Shaping a nanobody against a glyoxalase-family protein

Our target was a protein of the glyoxalase/bleomycin resistance/extradiol dioxygenase family, or possibly a single domain of one. The site was a patch where helices meet short stretches of strand and loop, and the binder was a nanobody.

The target sequence: MNIAHVALWTRSLDAQVQFWETVFGGRSNDRYVSKNRPGFKSHFITLDDGPTIELMTLPGLPSAPSHPEFVGWAHIAINVGSKAQVDSMAAQAQASGSLLSAPRMTGDGFYEAVIADPDGNRIELVGA

The starting nanobody: EVQLVESGGGLVQAGGSLRLSCVASGIDVKKRFLAWYRQPPGNERDWVATITKLWTLPADSVKGRFTVSRDNAKNTLYLQMNSLEPEDTATYYCWDNETDIWGQGTLVTVSS

This is the structural model for those sequences.
């Protein structure tokens, strides 16, 4: 078994597609427009390896909860290959104001930083 | 009542610059998810640039030439357009992500 894709809801597919292409070098397919669910649109983002990222929108999506921790899916973690790559991407995110947690060694032995996507979702950047 | 009012459009020569404004009422632009779109004559509406709480994201076609910004004190979203090309000719709209409200648009014409 493997994870085929992970998915997120957004009100702005354009912003999310640009984010994944710019920050992670992802490749997007053409926009899908559903005939069965009016107003549903999506993209799939392909990275070098692992599951694809499904970006989805519907009209009238409510805002996410304001509390940063709640019962449910918390984040995704992306292995970016090395500590140096974590540092480089974290520095870029700091310059743009999207860095939520600076690079550090965790108690369980991972080197990671946390960034926010355009909708404020947490993405962990993990190195070696 | 939420309203977005664009201004600053006009005729400009290729290579020139123009700054568009979008004055908001009924919402606070501070930390808000706002965007610029444009509709070229006879074409579909295209995404231009987005500003969110944490991000500024331009479309590839305008990256390096256009800059989106906001002035919280004036409750205004801006689009600074530099190095304008004839293909930038369009009606430019601002859009609020949360309410799905559009402004009426401002026409930009870029002449050769």

Residues are numbered sequentially along each chain, without an antibody numbering scheme. Every structure and every effect on binding described here came from computation, and none from a laboratory measurement.

On the target, a helical stretch from D14 to V23 lay between a loop carrying R11 and S12 and the segments around S98 and P118. The nanobody laid CDR2 against the helix and those segments, with framework residues Y37, W47 and D60 along the helix and CDR1 and CDR3 at the loop. A script chose the edits, and each mutant was compared with the best design so far, which we will call the reference.

The first mutant carried N97D in CDR3, where the asparagine had rested against the target's R11. With N97D applied, predicted binding was sharply reduced. The model could not place the nanobody reliably. An acid beside an arginine looks reasonable, and the contacts did not explain the result.

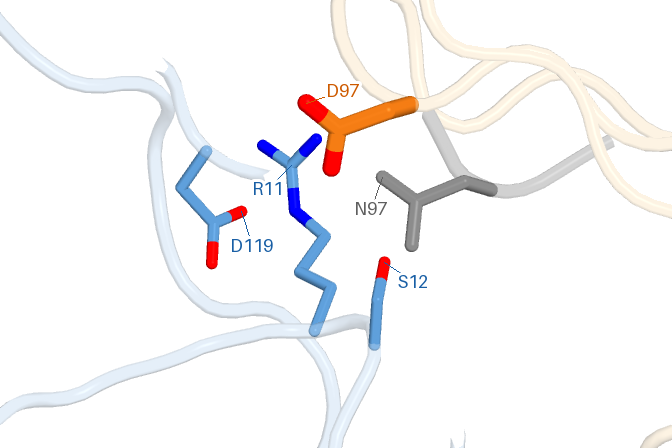
N97D near the target's R11, S12 and D119, with the old side chain in gray, the new one in orange and target residues in blue. Only one of the repeated predictions is pictured each time, with dashes for its possible hydrogen bonds; the discussion ignores those that don't recur across predictions.

Next came L57F in CDR2, where the leucine sat among the target's A15, Q18, F19 and P118. The computed verdict was that this was probably a much worse binder. No trustworthy arrangement emerged, perhaps because a rigid ring was too bulky for the space.

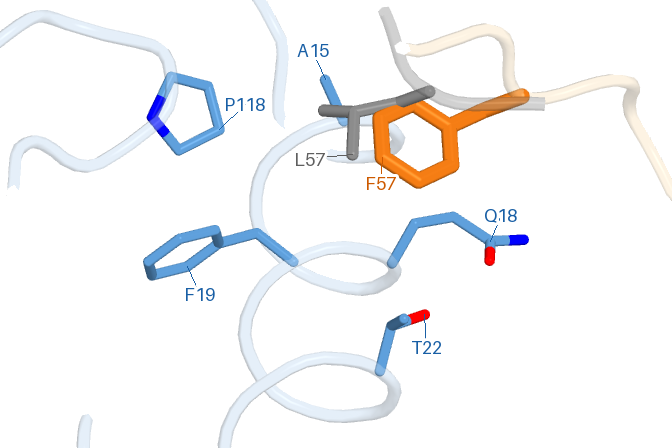
L57F with the target's A15, Q18, F19, T22 and P118.

L57E gave that same leucine's place, against A15, Q18, F19 and P118, to a glutamate. With L57E, the binder was predicted to grip the target far worse. Its position was again uncertain. A charge in such largely nonpolar surroundings would probably lose its water and gain little in return.

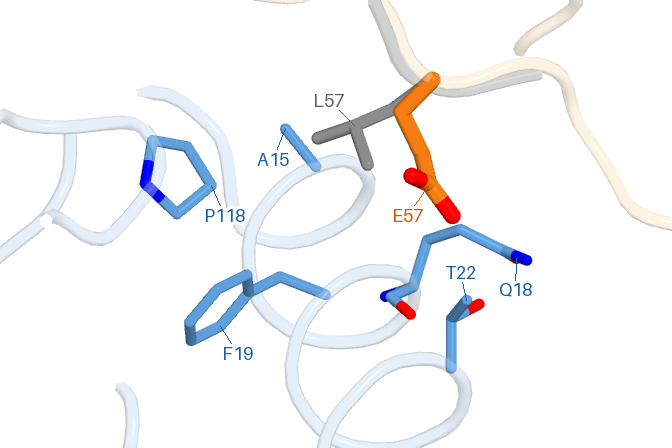
L57E laid onto the earlier design's pose, with the target's A15, Q18, F19, T22 and P118.

In CDR1, F33N replaced a phenylalanine that leaned on the target's S12. Our model suggested that F33N enhanced recognition of the target. The asparagine only grazed S12, P118 and D119, but the binder's N97 gained a hydrogen bond to S12. Removing the ring may have let these polar surfaces settle together. This mutant became the reference.

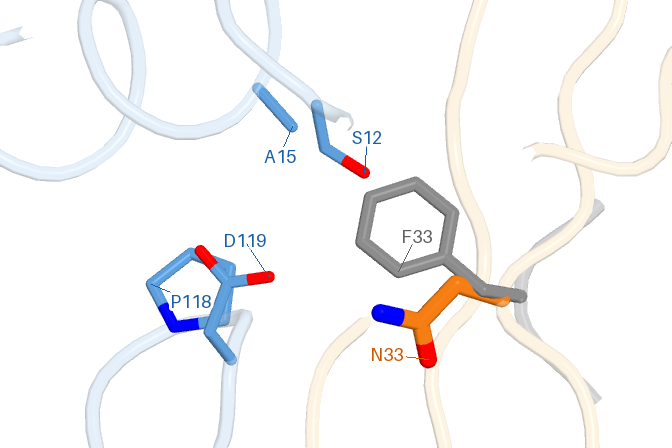
F33N with the target's S12, A15, P118 and D119.

N97H then altered the asparagine that touched the target's R11 and now bonded to S12. With N97H in place, the target was predicted to be engaged far worse than by the reference. The model found no dependable complex. The larger ring may have been unable to reproduce the short side chain's bond.

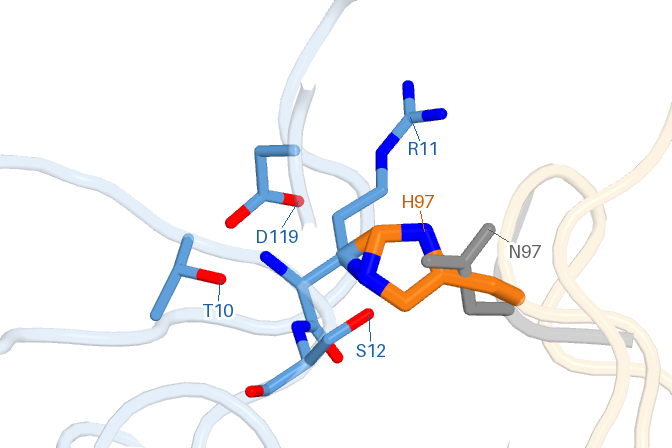
N97H with the target's T10, R11, S12 and D119.

W55F changed a CDR2 tryptophan that contacted the target's F19, V23, S98, A116, D117 and P118 and donated a hydrogen bond to the A116 backbone. With this edit applied, modelled binding was reduced. Phenylalanine kept S98, D117 and P118 but lost F19, V23 and the contact and bond with A116. Elsewhere, the binder's L57 left P118, N33 bonded to the P118 backbone, and the backbone at P58 and D60 took over from the D60 side chain in bonding to Q18. The smaller ring probably lacked the reach to span its site.

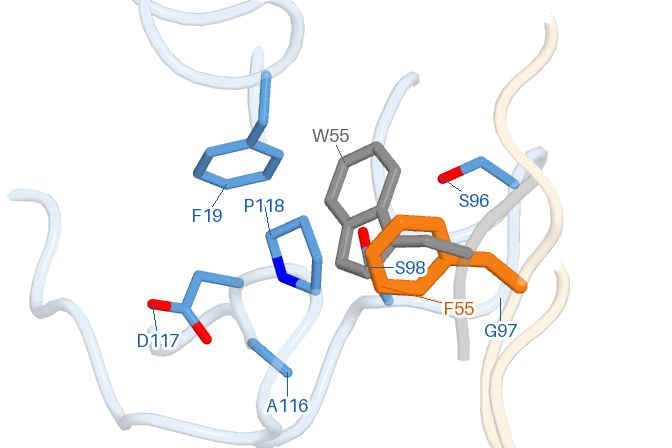
W55F with the target's F19, S98, A116, D117 and P118.

E98K reversed the charge of a CDR3 glutamate lying against the target's R11. The prediction marked this as probably a far worse binder. No convincing pose was found. Repulsion from R11 may have contributed in this sequence, though there were no contacts to confirm it.

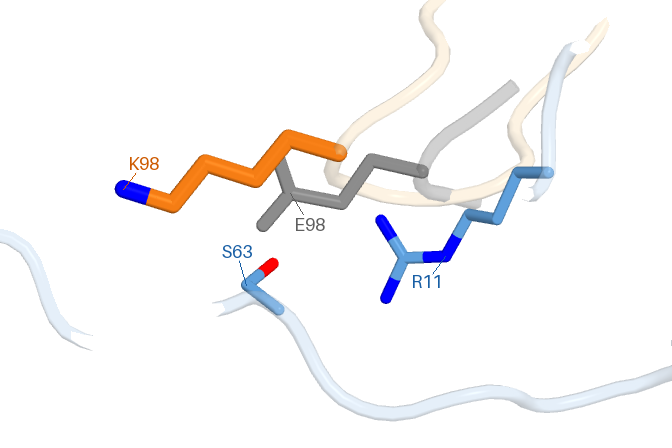
E98K with the target's R11 and S63.

L57F returned, now alongside N33, with the leucine touching the target's A15, F19 and P118. With L57F, the binder was expected to grip much worse. Once more it could not be placed with confidence, which strengthened the inference that the ring did not fit.

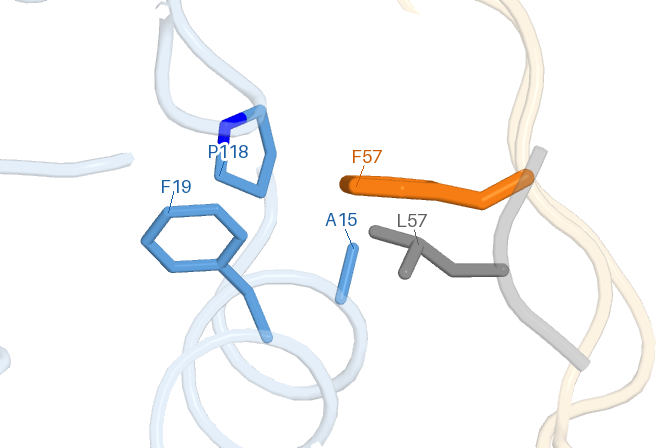
L57F with the target's A15, F19 and P118.

W55T put threonine in place of the tryptophan that stretched from the target's F19 and V23 to S98 and P118 and bonded to A116. Our model suggested that W55T severely hindered recognition. It offered no reliable structure, and so short a side chain presumably left most of that space empty.

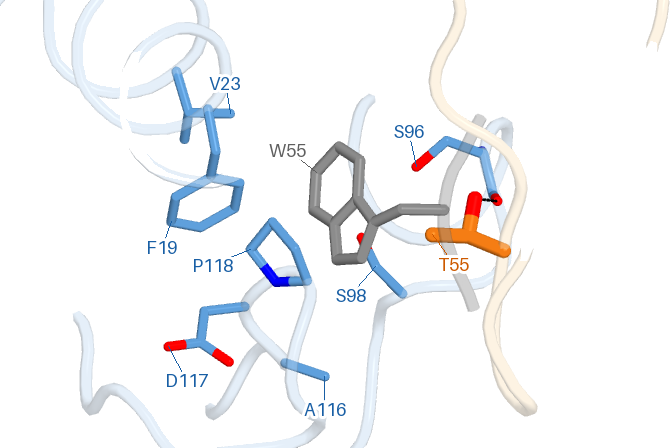
W55T with the target's F19, V23, S98, A116 and P118.

N97D also returned alongside N33, with the old asparagine resting on the target's R11 and bonding to S12. With N97D in place, the modelled target was engaged better than by the reference. Aspartate kept both interactions, and the binder's N33 gained a hydrogen bond to D119. The negative charge plausibly suited R11, despite lying near the target's acidic D119. Only F33N separated this mutant from the first, so the effect of the aspartate apparently depended on position 33. N97D was carried forward.

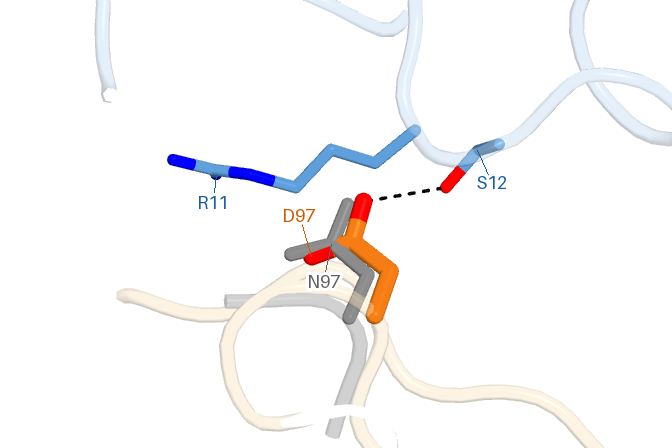
N97D with the target's R11 and S12.

N33E followed, changing an asparagine that by then hydrogen-bonded to the target's S12 and D119. With N33E applied, predicted binding fell steeply. The complex was left unresolved. A longer, negative side chain would probably have been repelled by D119.

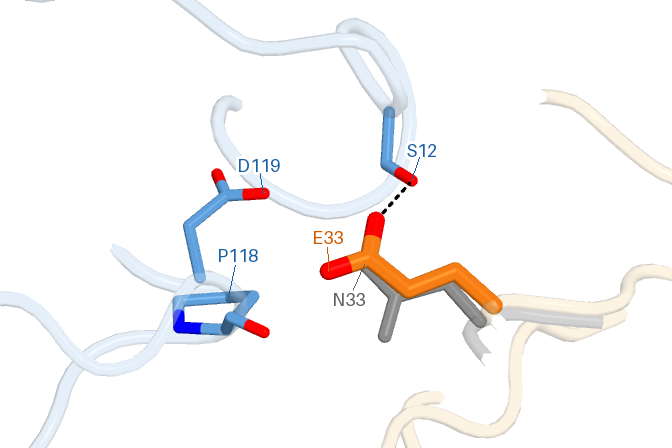
N33E with the target's S12, P118 and D119.

W55M replaced the tryptophan, which in this reference touched the target's F19, V23 and S98 and bonded to the A116 backbone. By the computed assessment, this was probably a neutral change. Methionine contacted F19, D117 and P118 and made no hydrogen bond, while the binder's L57 lost touch with Q18. The flexible chain reached F19 where phenylalanine had not, suggesting that nonpolar reach mattered more than the bond. The reference kept its tryptophan.

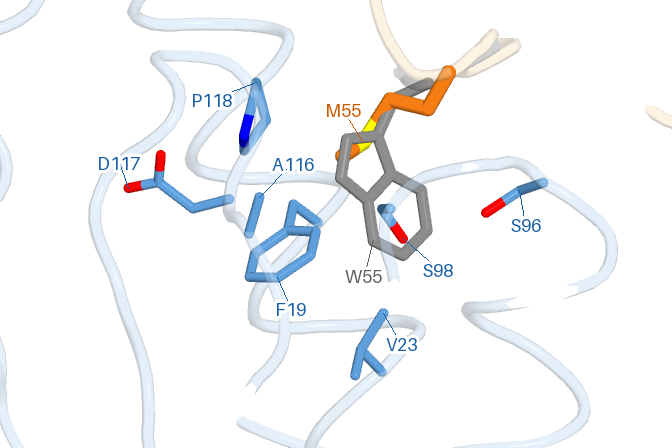
W55M with the target's F19, V23, S98, A116, D117 and P118.

N33R put a positive charge in place of the asparagine bonded to the target's S12 and D119. With N33R, the binder's predicted grip was far worse. The model settled on no credible pose. Arginine might have paired with D119, but since phenylalanine, glutamate and arginine all fared worse than asparagine, room was probably limited here.

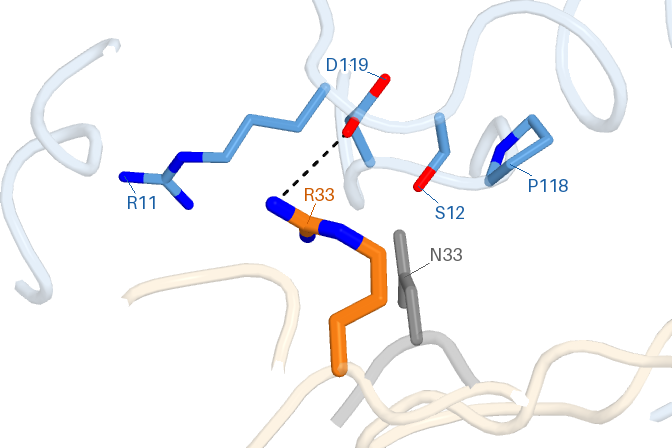
N33R with the target's R11, S12, P118 and D119.

P58S changed a CDR2 proline that only brushed the target's Q18. Our model suggested that P58S enhanced recognition. Serine made the same faint contact, so the interface did not explain the gain, although losing proline may have freed the backbone. This mutant became the reference.

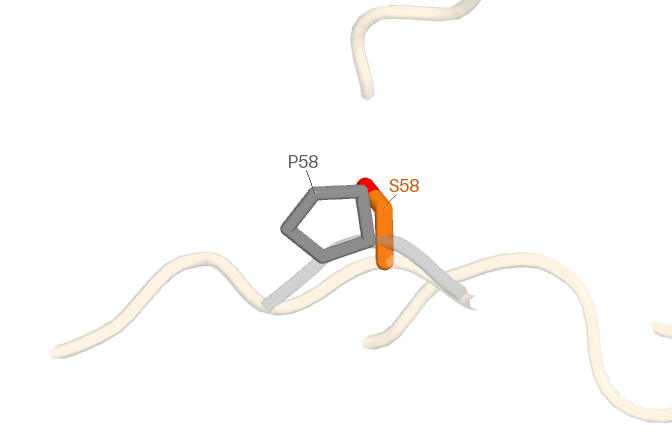
P58S, with no target residue close enough to be drawn.

T50A trimmed a CDR2 threonine that sat against the target's A15. With T50A in place, the target was predicted to be engaged worse than by the reference. Alanine hardly reached A15, and a new contact between the binder's W55 and D117 did not compensate. Threonine's extra bulk probably filled a small gap over the helix.

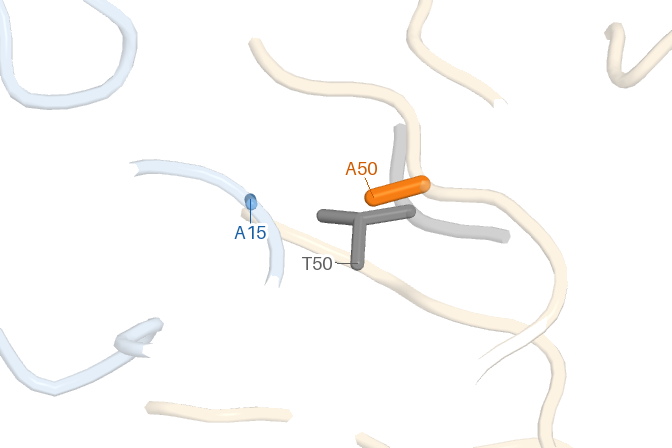
T50A with the target's A15.

E98W exchanged the glutamate beside the target's R11 for tryptophan. With E98W applied, binding was expected to be reduced. The new residue touched S63, and the binder's backbone at both 97 and 98 hydrogen-bonded to R11. These added contacts did not account for the decline, but a large hydrophobic ring may have been ill suited to this polar edge.

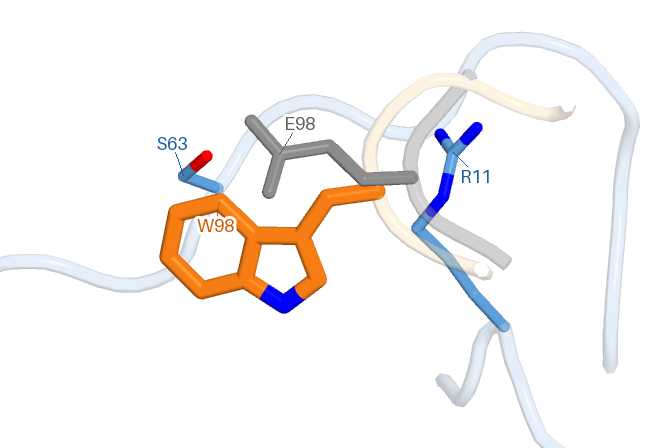
E98W with the target's R11 and S63.

L54Y enlarged a CDR2 leucine whose only partner was the target's S98. The computed verdict was that this was probably a better binder. Tyrosine lay across S98, A116, D119 and G120, and its backbone bonded to S96. Nearby, the binder's T52 bonded to the P118 backbone, while W55 gained contact with S96 and a hydrogen bond to S98. The ring seemed to cover unused surface and seat the whole loop more snugly. L54Y joined the reference.

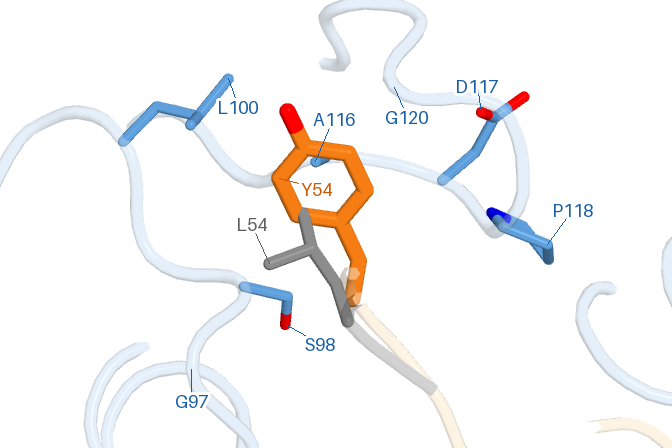
L54Y with the target's S98, L100, A116, P118 and G120.

Y54W then replaced that tyrosine, with its spread from the target's S98 to G120 and its backbone bond to S96. With Y54W, the binder was predicted to grip about the same. Tryptophan kept the bond and most contacts, trading D119 for L100. Either broad aromatic ring apparently served, and tyrosine stayed.

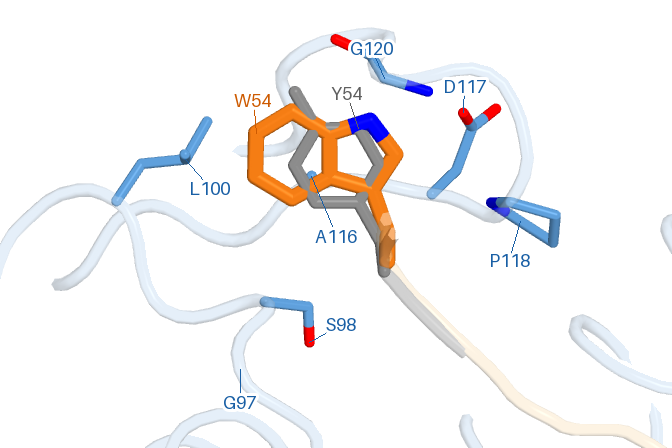
Y54W with the target's S98, L100, A116 and G120.

E98K was tried again, with the glutamate still against the target's R11. Our model suggested that E98K did not appreciably affect recognition. Lysine also lay against R11. Since its earlier test, the reference had gained N97D, P58S and L54Y, which together may have made the interface more tolerant. The glutamate was retained.

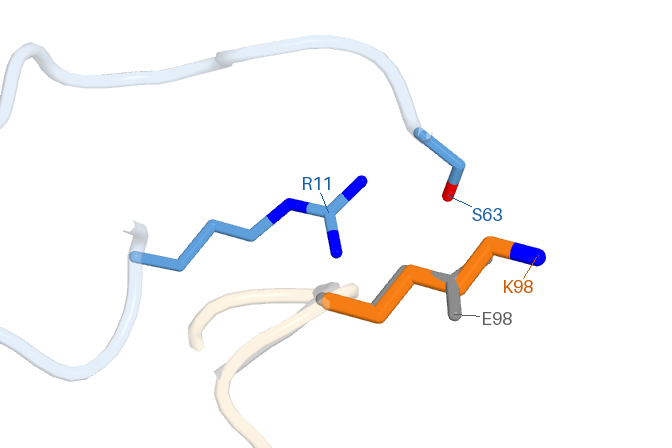
E98K with the target's R11 and S63.

The best design overall carried F33N, L54Y, P58S and N97D. It was predicted to bind far better than the start, with a confidently modelled interface in which the binder's D97 formed a salt bridge with the target's R11.

The final sequence: EVQLVESGGGLVQAGGSLRLSCVASGIDVKKRNLAWYRQPPGNERDWVATITKYWTLSADSVKGRFTVSRDNAKNTLYLQMNSLEPEDTATYYCWDDETDIWGQGTLVTVSS

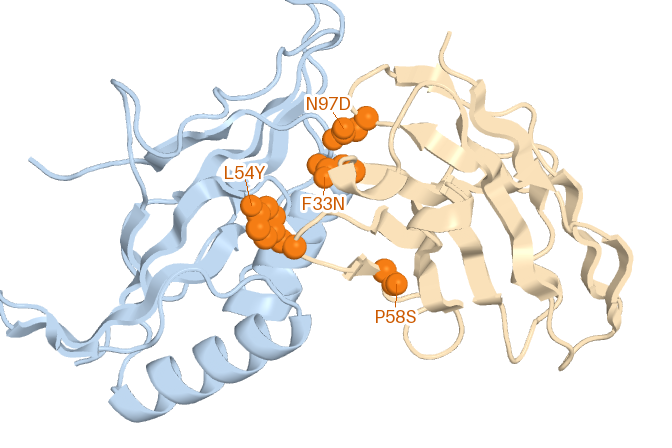
The final complex, with the target in pale blue, the binder in pale orange and the side chains that differ from the start as orange spheres.

So what did this target want from a binder? The predictions favored a closely fitted CDR2: leucine at 57 among the target's A15, F19 and P118, tryptophan or methionine at 55 reaching F19, tyrosine or tryptophan at 54 over S98 and A116, and threonine at 50 against A15. Serine was preferred to proline at 58, for unclear reasons. The binder's Y37, W47 and D60 met the target's D14, A15 and Q18, but were never varied.

At the polar end, the predictions favored a compact asparagine at binder position 33 facing D119 and, only once that was present, aspartate at 97 facing R11 and S12. Glutamate was the safest choice at 98, where lysine was tolerated only in the mature interface. They disfavored phenylalanine or glutamate at 57, phenylalanine or threonine at 55, alanine at 50, large or charged residues at 33, histidine at 97 and tryptophan at 98.